Q: The target is an acyl carrier protein from Pseudomonadota: MEQVIDKALSDEAIVALLKRAYQFAKPEQADAAGRLTLDSTVESLGIDSLAALEMSGFVEEELDLHFQDDELVAIRSMRDLATLMRKHLDRRH

The starting binder is a nanobody: QVQLVESGGGLVQVGGSLRLSCVVSGSISRLLLMGWYRQAPGKRREMVADIVGDTDKFYAGSVKGRFTISRDNAKKTSYLQMNNVKPEDTGVYYCRLLRRIDYWGQGTQVTVSS

Predicted structure:
């Protein structure tokens, strides 16, 4: 438990990054971006296929990550995306 | 190729102030996620502060209201302003740049004396 906290990216930092990714994908939805939490769903945020690609691409570019297609199709909430991000960040050498 | 170098550590009296700096060198342009961590003797390294972009700043409860993280993107530098320091703030302070490769500095010692 303390080990994970020692090196883990905080939930707050992840949410801040996801708000930026969402705003990049849906710049007209500033209010929704402001209310984004880890419990927000893809459906509740109105994320269609294009927005999903834009959000994932934003995260990939900013953090130098590469998500697989089968990983992306499994995402249903911001918590799922945060989990995927942590999985790839934990593979750092 | 990418290096983080901390500076500004040293001895400080209880209630005093100290400013830490972390310069990122090398060919890297994306510095979105940076942070400061610390490790006291016999303890695990713990988060002190994170910064996302220019404005999103997050702090451990034990330092909130006393420490401020900031950055200067033109200088590729992150700062940790430590005010009203306490004995429990003693430790080695590490700068972090979080990407797929997780970059850490070698650390700078902060010692709070009574």
């Amino acid at each position: 438990m303390e080990q994970v906290i020692d090196k883990a990216l905080s939930d707050e930092a992840i949410v801040a990054l996801l708000k930026r990714a969402y705003q990049f994908a849906k710049p007209e939805q500033a209010d929704a971006a402001g209310r984004l939490t880890l419990d927000s769903t893809v459906e509740s945020l109105g994320i269609d296929s294009l927005a999903a690609l834009e959000m994932s691409g934003f995260v990939e570019e900013e953090l130098d990550l590469h998500f697989q297609d089968d990983e992306l199709v499994a995402i249903r909430s911001m918590r799922d995306l945060a989990t995927l991000m942590r999985k790839h960040l934990d593979r750092r050498h | 190729q990418v290096q983080l170098v901390e500076s500004g550590g040293g001895l400080v009296q209880v209630g005093g102030s100290l400013r830490l700096s972390c310069v990122v060198s090398g060919s890297i342009s994306r510095l979105l996620l940076m942070g400061w961590y610390r490790q006291a003797p016999g303890k695990r390294r713990e988060m002190v502060a994170d910064i996302v972009g220019d404005t999103d700043k997050f702090y451990a409860g034990s330092v909130k209201g006393r420490f401020t993280i900031s950055r200067d993107n033109a200088k590729k530098t992150s700062y940790l302003q430590m005010n009203n320091v306490k004995p429990e703030d003693t430790g080695v302070y590490y700068c972090r740049l979080l990407r797929r490769i997780d970059y850490w500095g070698q650390g700078t010692q902060v010692t709070v004396s009574s």

How does it sit?

A: Structures and binding outcomes here are all computed, not measured. Numbering runs sequentially along each chain, without an antibody scheme. The binder's CDR1 meets the target's Leu9, Leu17, Glu61 and Glu62. CDR2 lies along the target helix bearing Glu12, Ala13, Ala16 and Arg20, while CDR3 reaches target residues Lys7, Leu9 and Glu62 through Leu65.

Q: The first trial pairs R30K with I101T. In CDR1, Arg30 forms salt bridges with the target's Glu61 and Glu62; in CDR3, Ile101 has no steady contact. Does affinity improve?

A: Yes, predicted affinity is better, and this becomes the parent sequence. Lys30 keeps the salt bridges and adds packing on Glu62, while Thr101 stays free. Lysine may fit this acidic patch more snugly, but the trial cannot separate the substitutions.

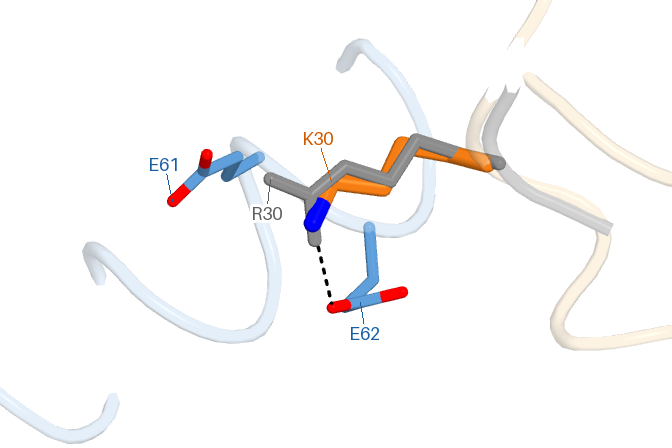
R30K beside target Glu61 and Glu62, with the old side chain gray, the new one orange and target residues blue. The close-ups each come from a single predicted structure, whose polar contacts are dashed; a bond that most other predictions lack is treated as absent in the text.

Q: CDR1's Leu32 packs against the target's Leu17 and Glu62. Does L32Y strengthen or weaken binding?

A: It is predicted to weaken it, so Leu32 stays. The variant has no reliable pose. Perhaps the larger ring is hard to accommodate in this parent sequence.

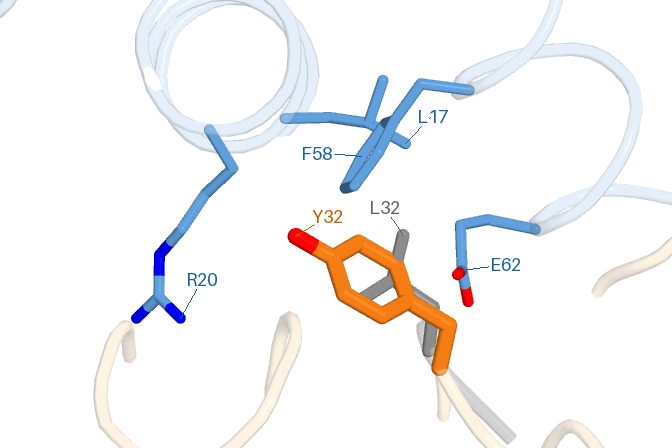
L32Y with target Leu17, Arg20, Phe58 and Glu62.

Q: The binder's Phe58, in CDR2, rests on target Glu12, Ala13 and Ala16. What happens with F58V?

A: Predicted binding increases, and the substitution is kept. Valine touches Glu12 and Ala13 but not Ala16. A smaller side chain may let CDR2 settle better against the helix.

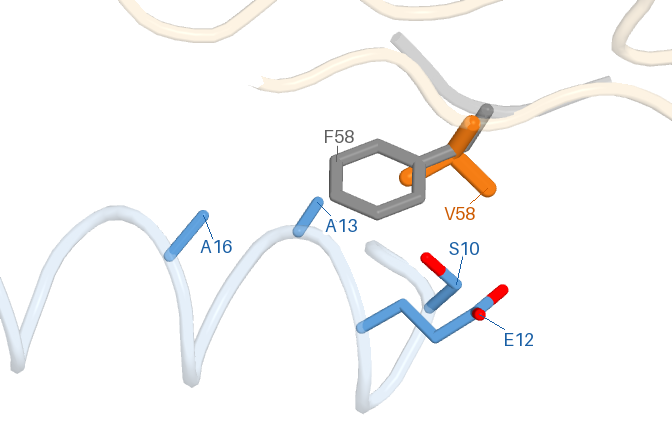
F58V with target Glu12, Ala13 and Ala16.

Q: CDR2's Thr55 grazes target Arg20, and CDR3's Arg96 packs on target Lys7. Is binding better with T55D and R96K?

A: No, it is predicted to be far worse, and both are dropped. Asp55 still only grazes Arg20, and Lys96 just brushes target Ala8. The binder's Val58 and Leu98 also lose packing on target Ala13 and Leu89, respectively. Either substitution could be responsible.

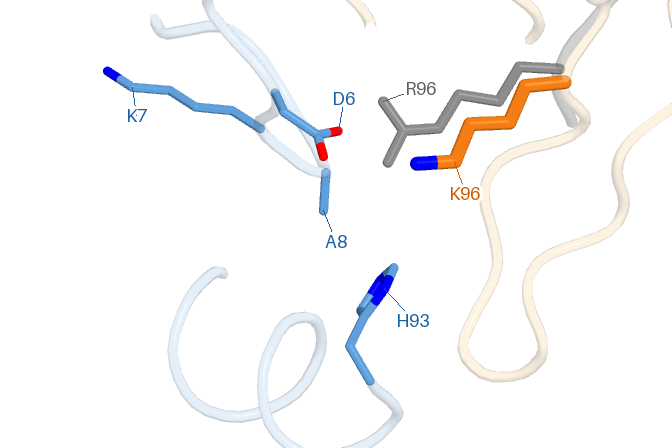
R96K with target Lys7 and Ala8.

Q: In CDR3, Arg100 packs on target Asp64 and Leu65 and hydrogen-bonds to Leu63, backbone to backbone. Asp102 skims target Lys7. Would R100G with D102S make a better binder?

A: Probably, according to the prediction, and both carry forward. Gly100 keeps the Leu63 bond and adds a backbone hydrogen bond to target Arg92, while Ser102 bonds to target His93. The binder's Arg96 and Arg99 gain bonds to the target backbone at Ala8 and Glu61, and its Tyr37 packs on target Ile5. The trimmed loop may seat more closely.

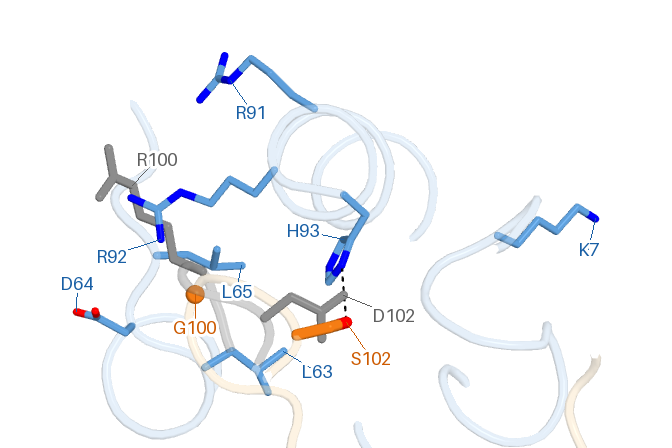
R100G and D102S with target Leu63, Asp64, Arg92 and His93.

Q: The binder's Leu32 now touches target Leu17, Arg20 and Glu62. How would you classify L32Y on this parent sequence?

A: As affinity-enhancing in the model, so it is adopted. Tyr32 packs on Leu17, Glu62 and the target's Phe58. The binder's Thr55 gains a hydrogen bond to Arg20, and its Leu98 packs on target Ala8. Since the same substitution hurt earlier, the intervening CDR2 and CDR3 changes may have let the ring reach this largely hydrophobic patch.

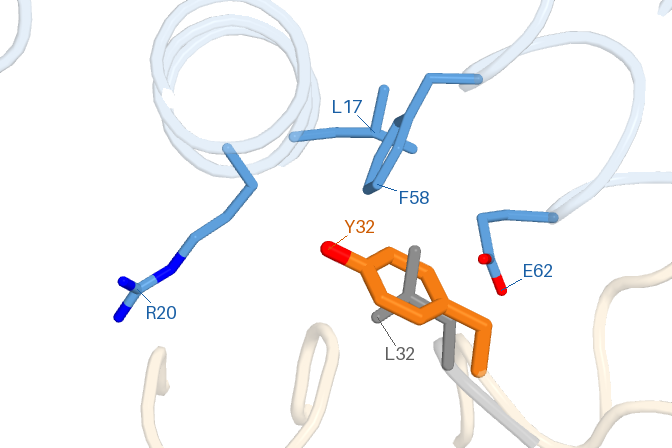
L32Y with target Leu17, Arg20, Phe58 and Glu62.

Q: CDR1's Ser29 has no steady contact, and binder Thr55 bonds to target Arg20. Do S29R and T55E beat the parent sequence?

A: No, predicted affinity is about equal, and neither is kept. Arg29 forms a salt bridge with target Glu61, but Glu55 hardly reaches Arg20. The gain and loss may cancel, or both may matter little.

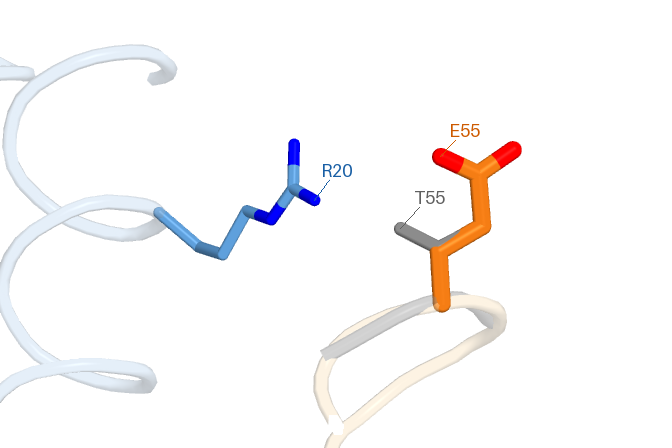
T55E with target Arg20.

Q: Now T55E comes with K57T, replacing the Arg20-bonding threonine and a CDR2 lysine without a steady partner. Stronger or weaker?

A: Neither; predicted binding stays about the same, as does the parent sequence. Neither new residue holds a target contact, suggesting that Thr55's hydrogen bond is dispensable.

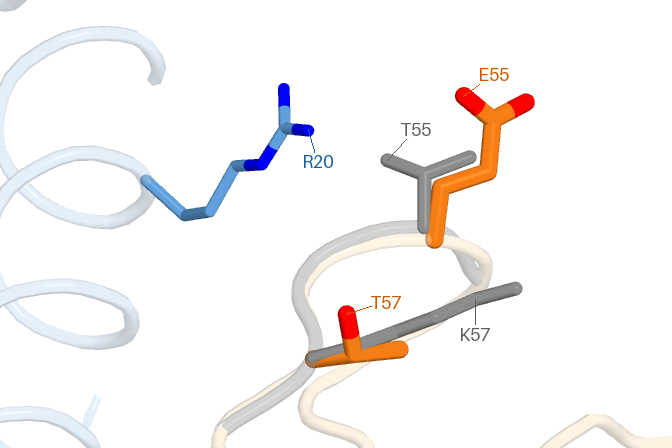
T55E and K57T with target Arg20.

Q: The binder's Thr101 makes no lasting contact. What does T101L do?

A: Computed binding stays put, and threonine remains. Leucine packs on target His93, but that residue ends the chain and may be too mobile to offer much.

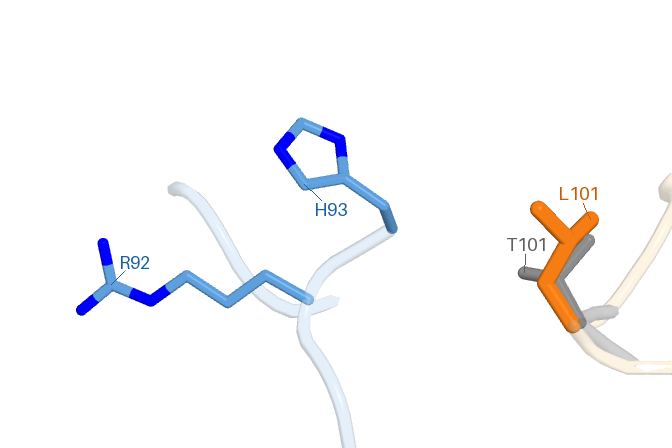
T101L with target Arg92 and His93.

Q: CDR3's Arg99 hydrogen-bonds to the target backbone at Glu61 and Glu62 and packs on Asp64. Is binding better with R99G?

A: No, the prediction is far worse, and Arg99 stays. No dependable pose emerges. Glycine removes a long, positive hydrogen-bond donor from an acidic region, probably costing an anchor.

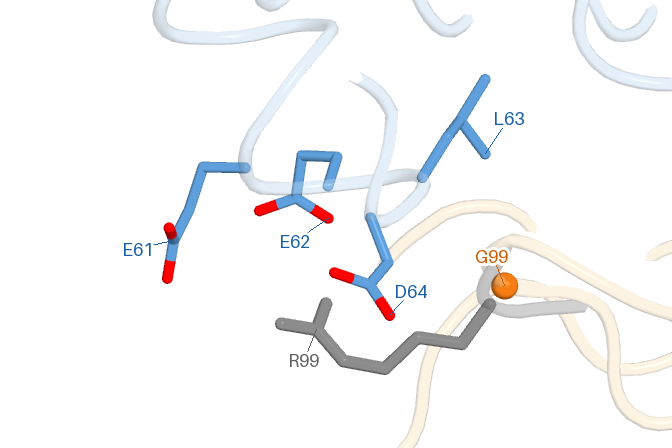
R99G with target Glu61, Glu62 and Asp64.

Q: The binder's Val58 sits on target Glu12 and Ala13. Would the reversal V58F help?

A: Probably not; it looks far worse in the model and is discarded. The ring regains Ala16, but binder Lys30, Tyr32 and Val52 lose packing on target Glu62, Phe58 and Leu17, respectively. Its bulk seems to shift the binder away from other contacts.

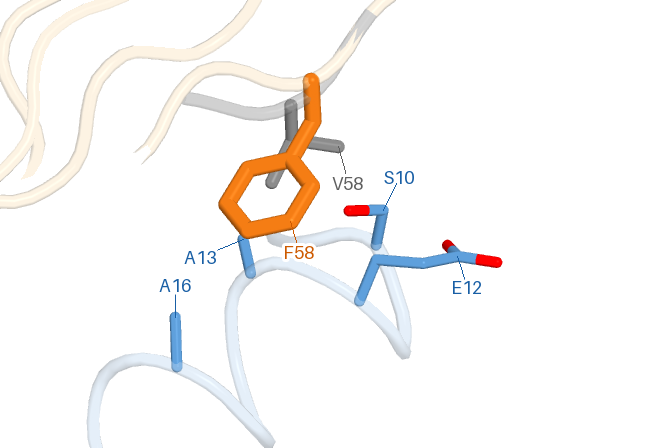
V58F with target Glu12, Ala13 and Ala16.

Q: CDR2's Asp56 packs on target Ala16 and forms a salt bridge with Arg20; binder Gly100 shares a backbone bond with target Leu63. How does D56G with G100P classify?

A: As strongly affinity-reducing by prediction, so neither is kept. The pose is uncertain. Glycine cannot make the salt bridge, and proline stiffens the loop and lacks a backbone NH; either might explain the decline.

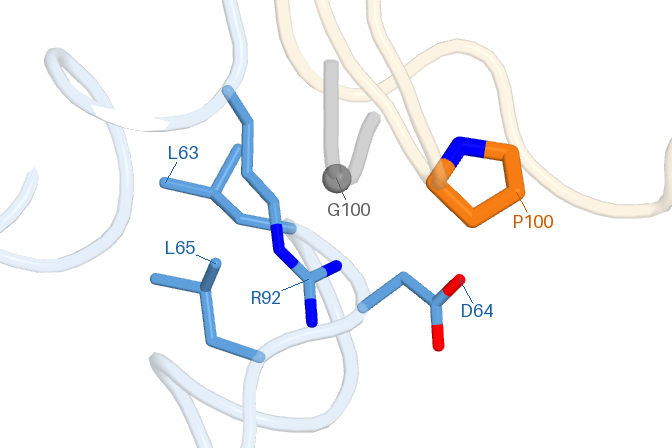
G100P laid onto the parent's pose, with target Leu63, Asp64, Leu65 and Arg92.

Q: Does T101I, restoring isoleucine where binder Thr101 has no steady partner, give better affinity?

A: No, predicted affinity is about equal, and Thr101 stays. Isoleucine only brushes target His93. This tolerance hints that R30K drove the first trial's gain, though the background differs.

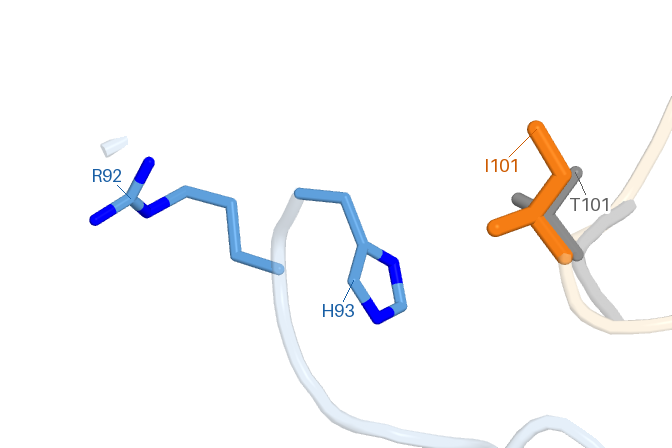
T101I with target Arg92 and His93.

Q: Binder Lys30 pairs with target Glu61 and Glu62, and CDR2's Asp50 lightly touches target Leu9 and Ala13. Do K30H and D50I strengthen or weaken binding?

A: They are predicted to weaken it greatly and are set aside. The binder cannot be placed with confidence. Shorter, mostly uncharged histidine would struggle to keep the salt bridges, but D50I may also contribute.

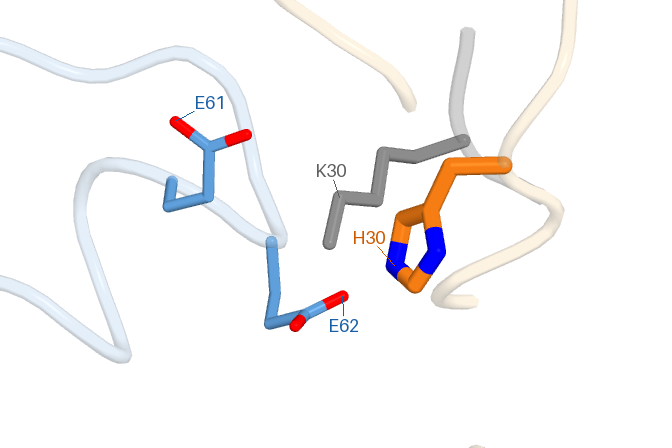
K30H laid onto the parent's pose, with target Glu61 and Glu62.

Q: What happens if R99H replaces the binder arginine that bonds to the target backbone at Glu61 and Glu62?

A: Predicted binding decreases, so arginine remains. His99 keeps the Glu62 bond and Asp64 packing but loses Glu61. Binder Leu98 gains target Leu63, while Lys30 loses its Glu61 salt bridge and its packing on both glutamates. Histidine seems only a partial substitute for arginine's reach and charge.

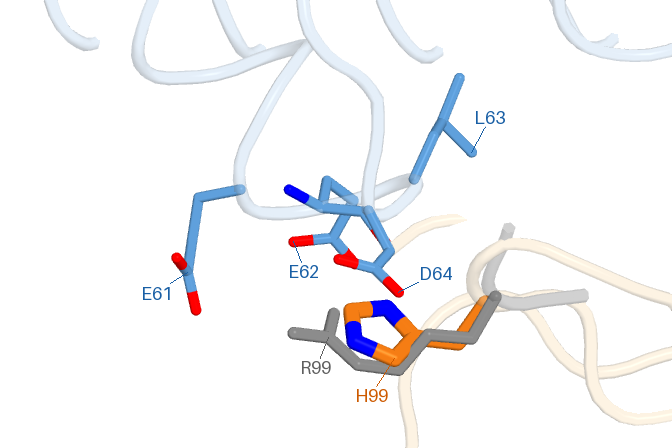
R99H with target Glu61, Glu62 and Asp64.

Q: Binder Tyr32 packs on target Leu17, Phe58 and Glu62, and Arg96 bonds to the backbone of target Ala8. Is binding better with Y32V and R96K?

A: No, it is modelled as far worse, and both are dropped. Val32 retains only Glu62, while Lys96 keeps the Ala8 bond. Binder Asp50 and Arg99 gain contacts, but Lys30, Tyr37 and Thr55 lose some. Valine probably underfills the hydrophobic patch, although R96K appears in an earlier steep decline too.

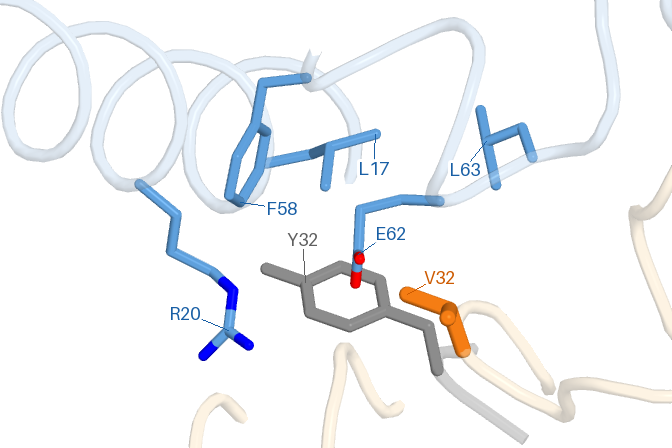
Y32V with target Leu17, Phe58 and Glu62.

Q: Which design is best overall?

A: The one from the sixth trial, carrying R30K, L32Y, F58V, R100G, I101T and D102S. It has a confidently modelled interface and is predicted to bind far better than the start.

Its sequence is: QVQLVESGGGLVQVGGSLRLSCVVSGSISKLYLMGWYRQAPGKRREMVADIVGDTDKVYAGSVKGRFTISRDNAKKTSYLQMNNVKPEDTGVYYCRLLRGTSYWGQGTQVTVSS

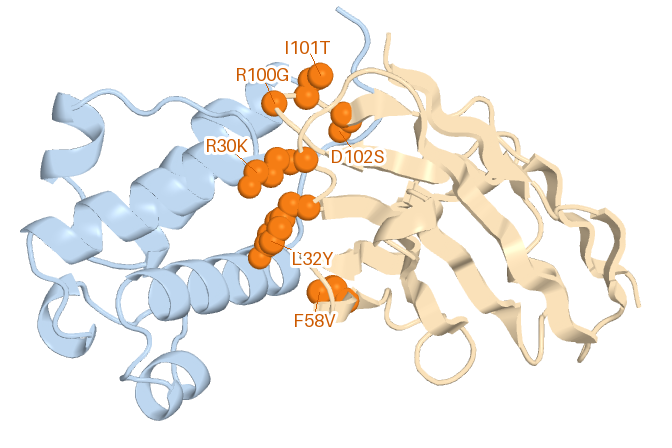
The final complex, with the target pale blue, the binder pale orange and changed side chains as orange spheres.

Q: What does this target want from a binder?

A: The predictions favor long, positive side chains at its acidic Glu61 and Glu62, supplied by binder Lys30 and Arg99. They favor Tyr32 against target Leu17 and Phe58, provided the rest of the binder accommodates it, and compact Val58 against target Glu12 and Ala13.

The best model also has binder Asp56 pairing with target Arg20, Arg96 and Gly100 bonding to the target backbone, and Leu33 and Leu98 covering target Leu9. Framework residues Tyr37, Arg45 and Trp104 pack on target Ile5. Binder position 101 appears tolerant.

Avoid phenylalanine at binder position 58 and glycine or histidine at 99. The pairs T55D/R96K, Y32V/R96K, D56G/G100P and K30H/D50I are also disfavored, though the blame within each is unresolved.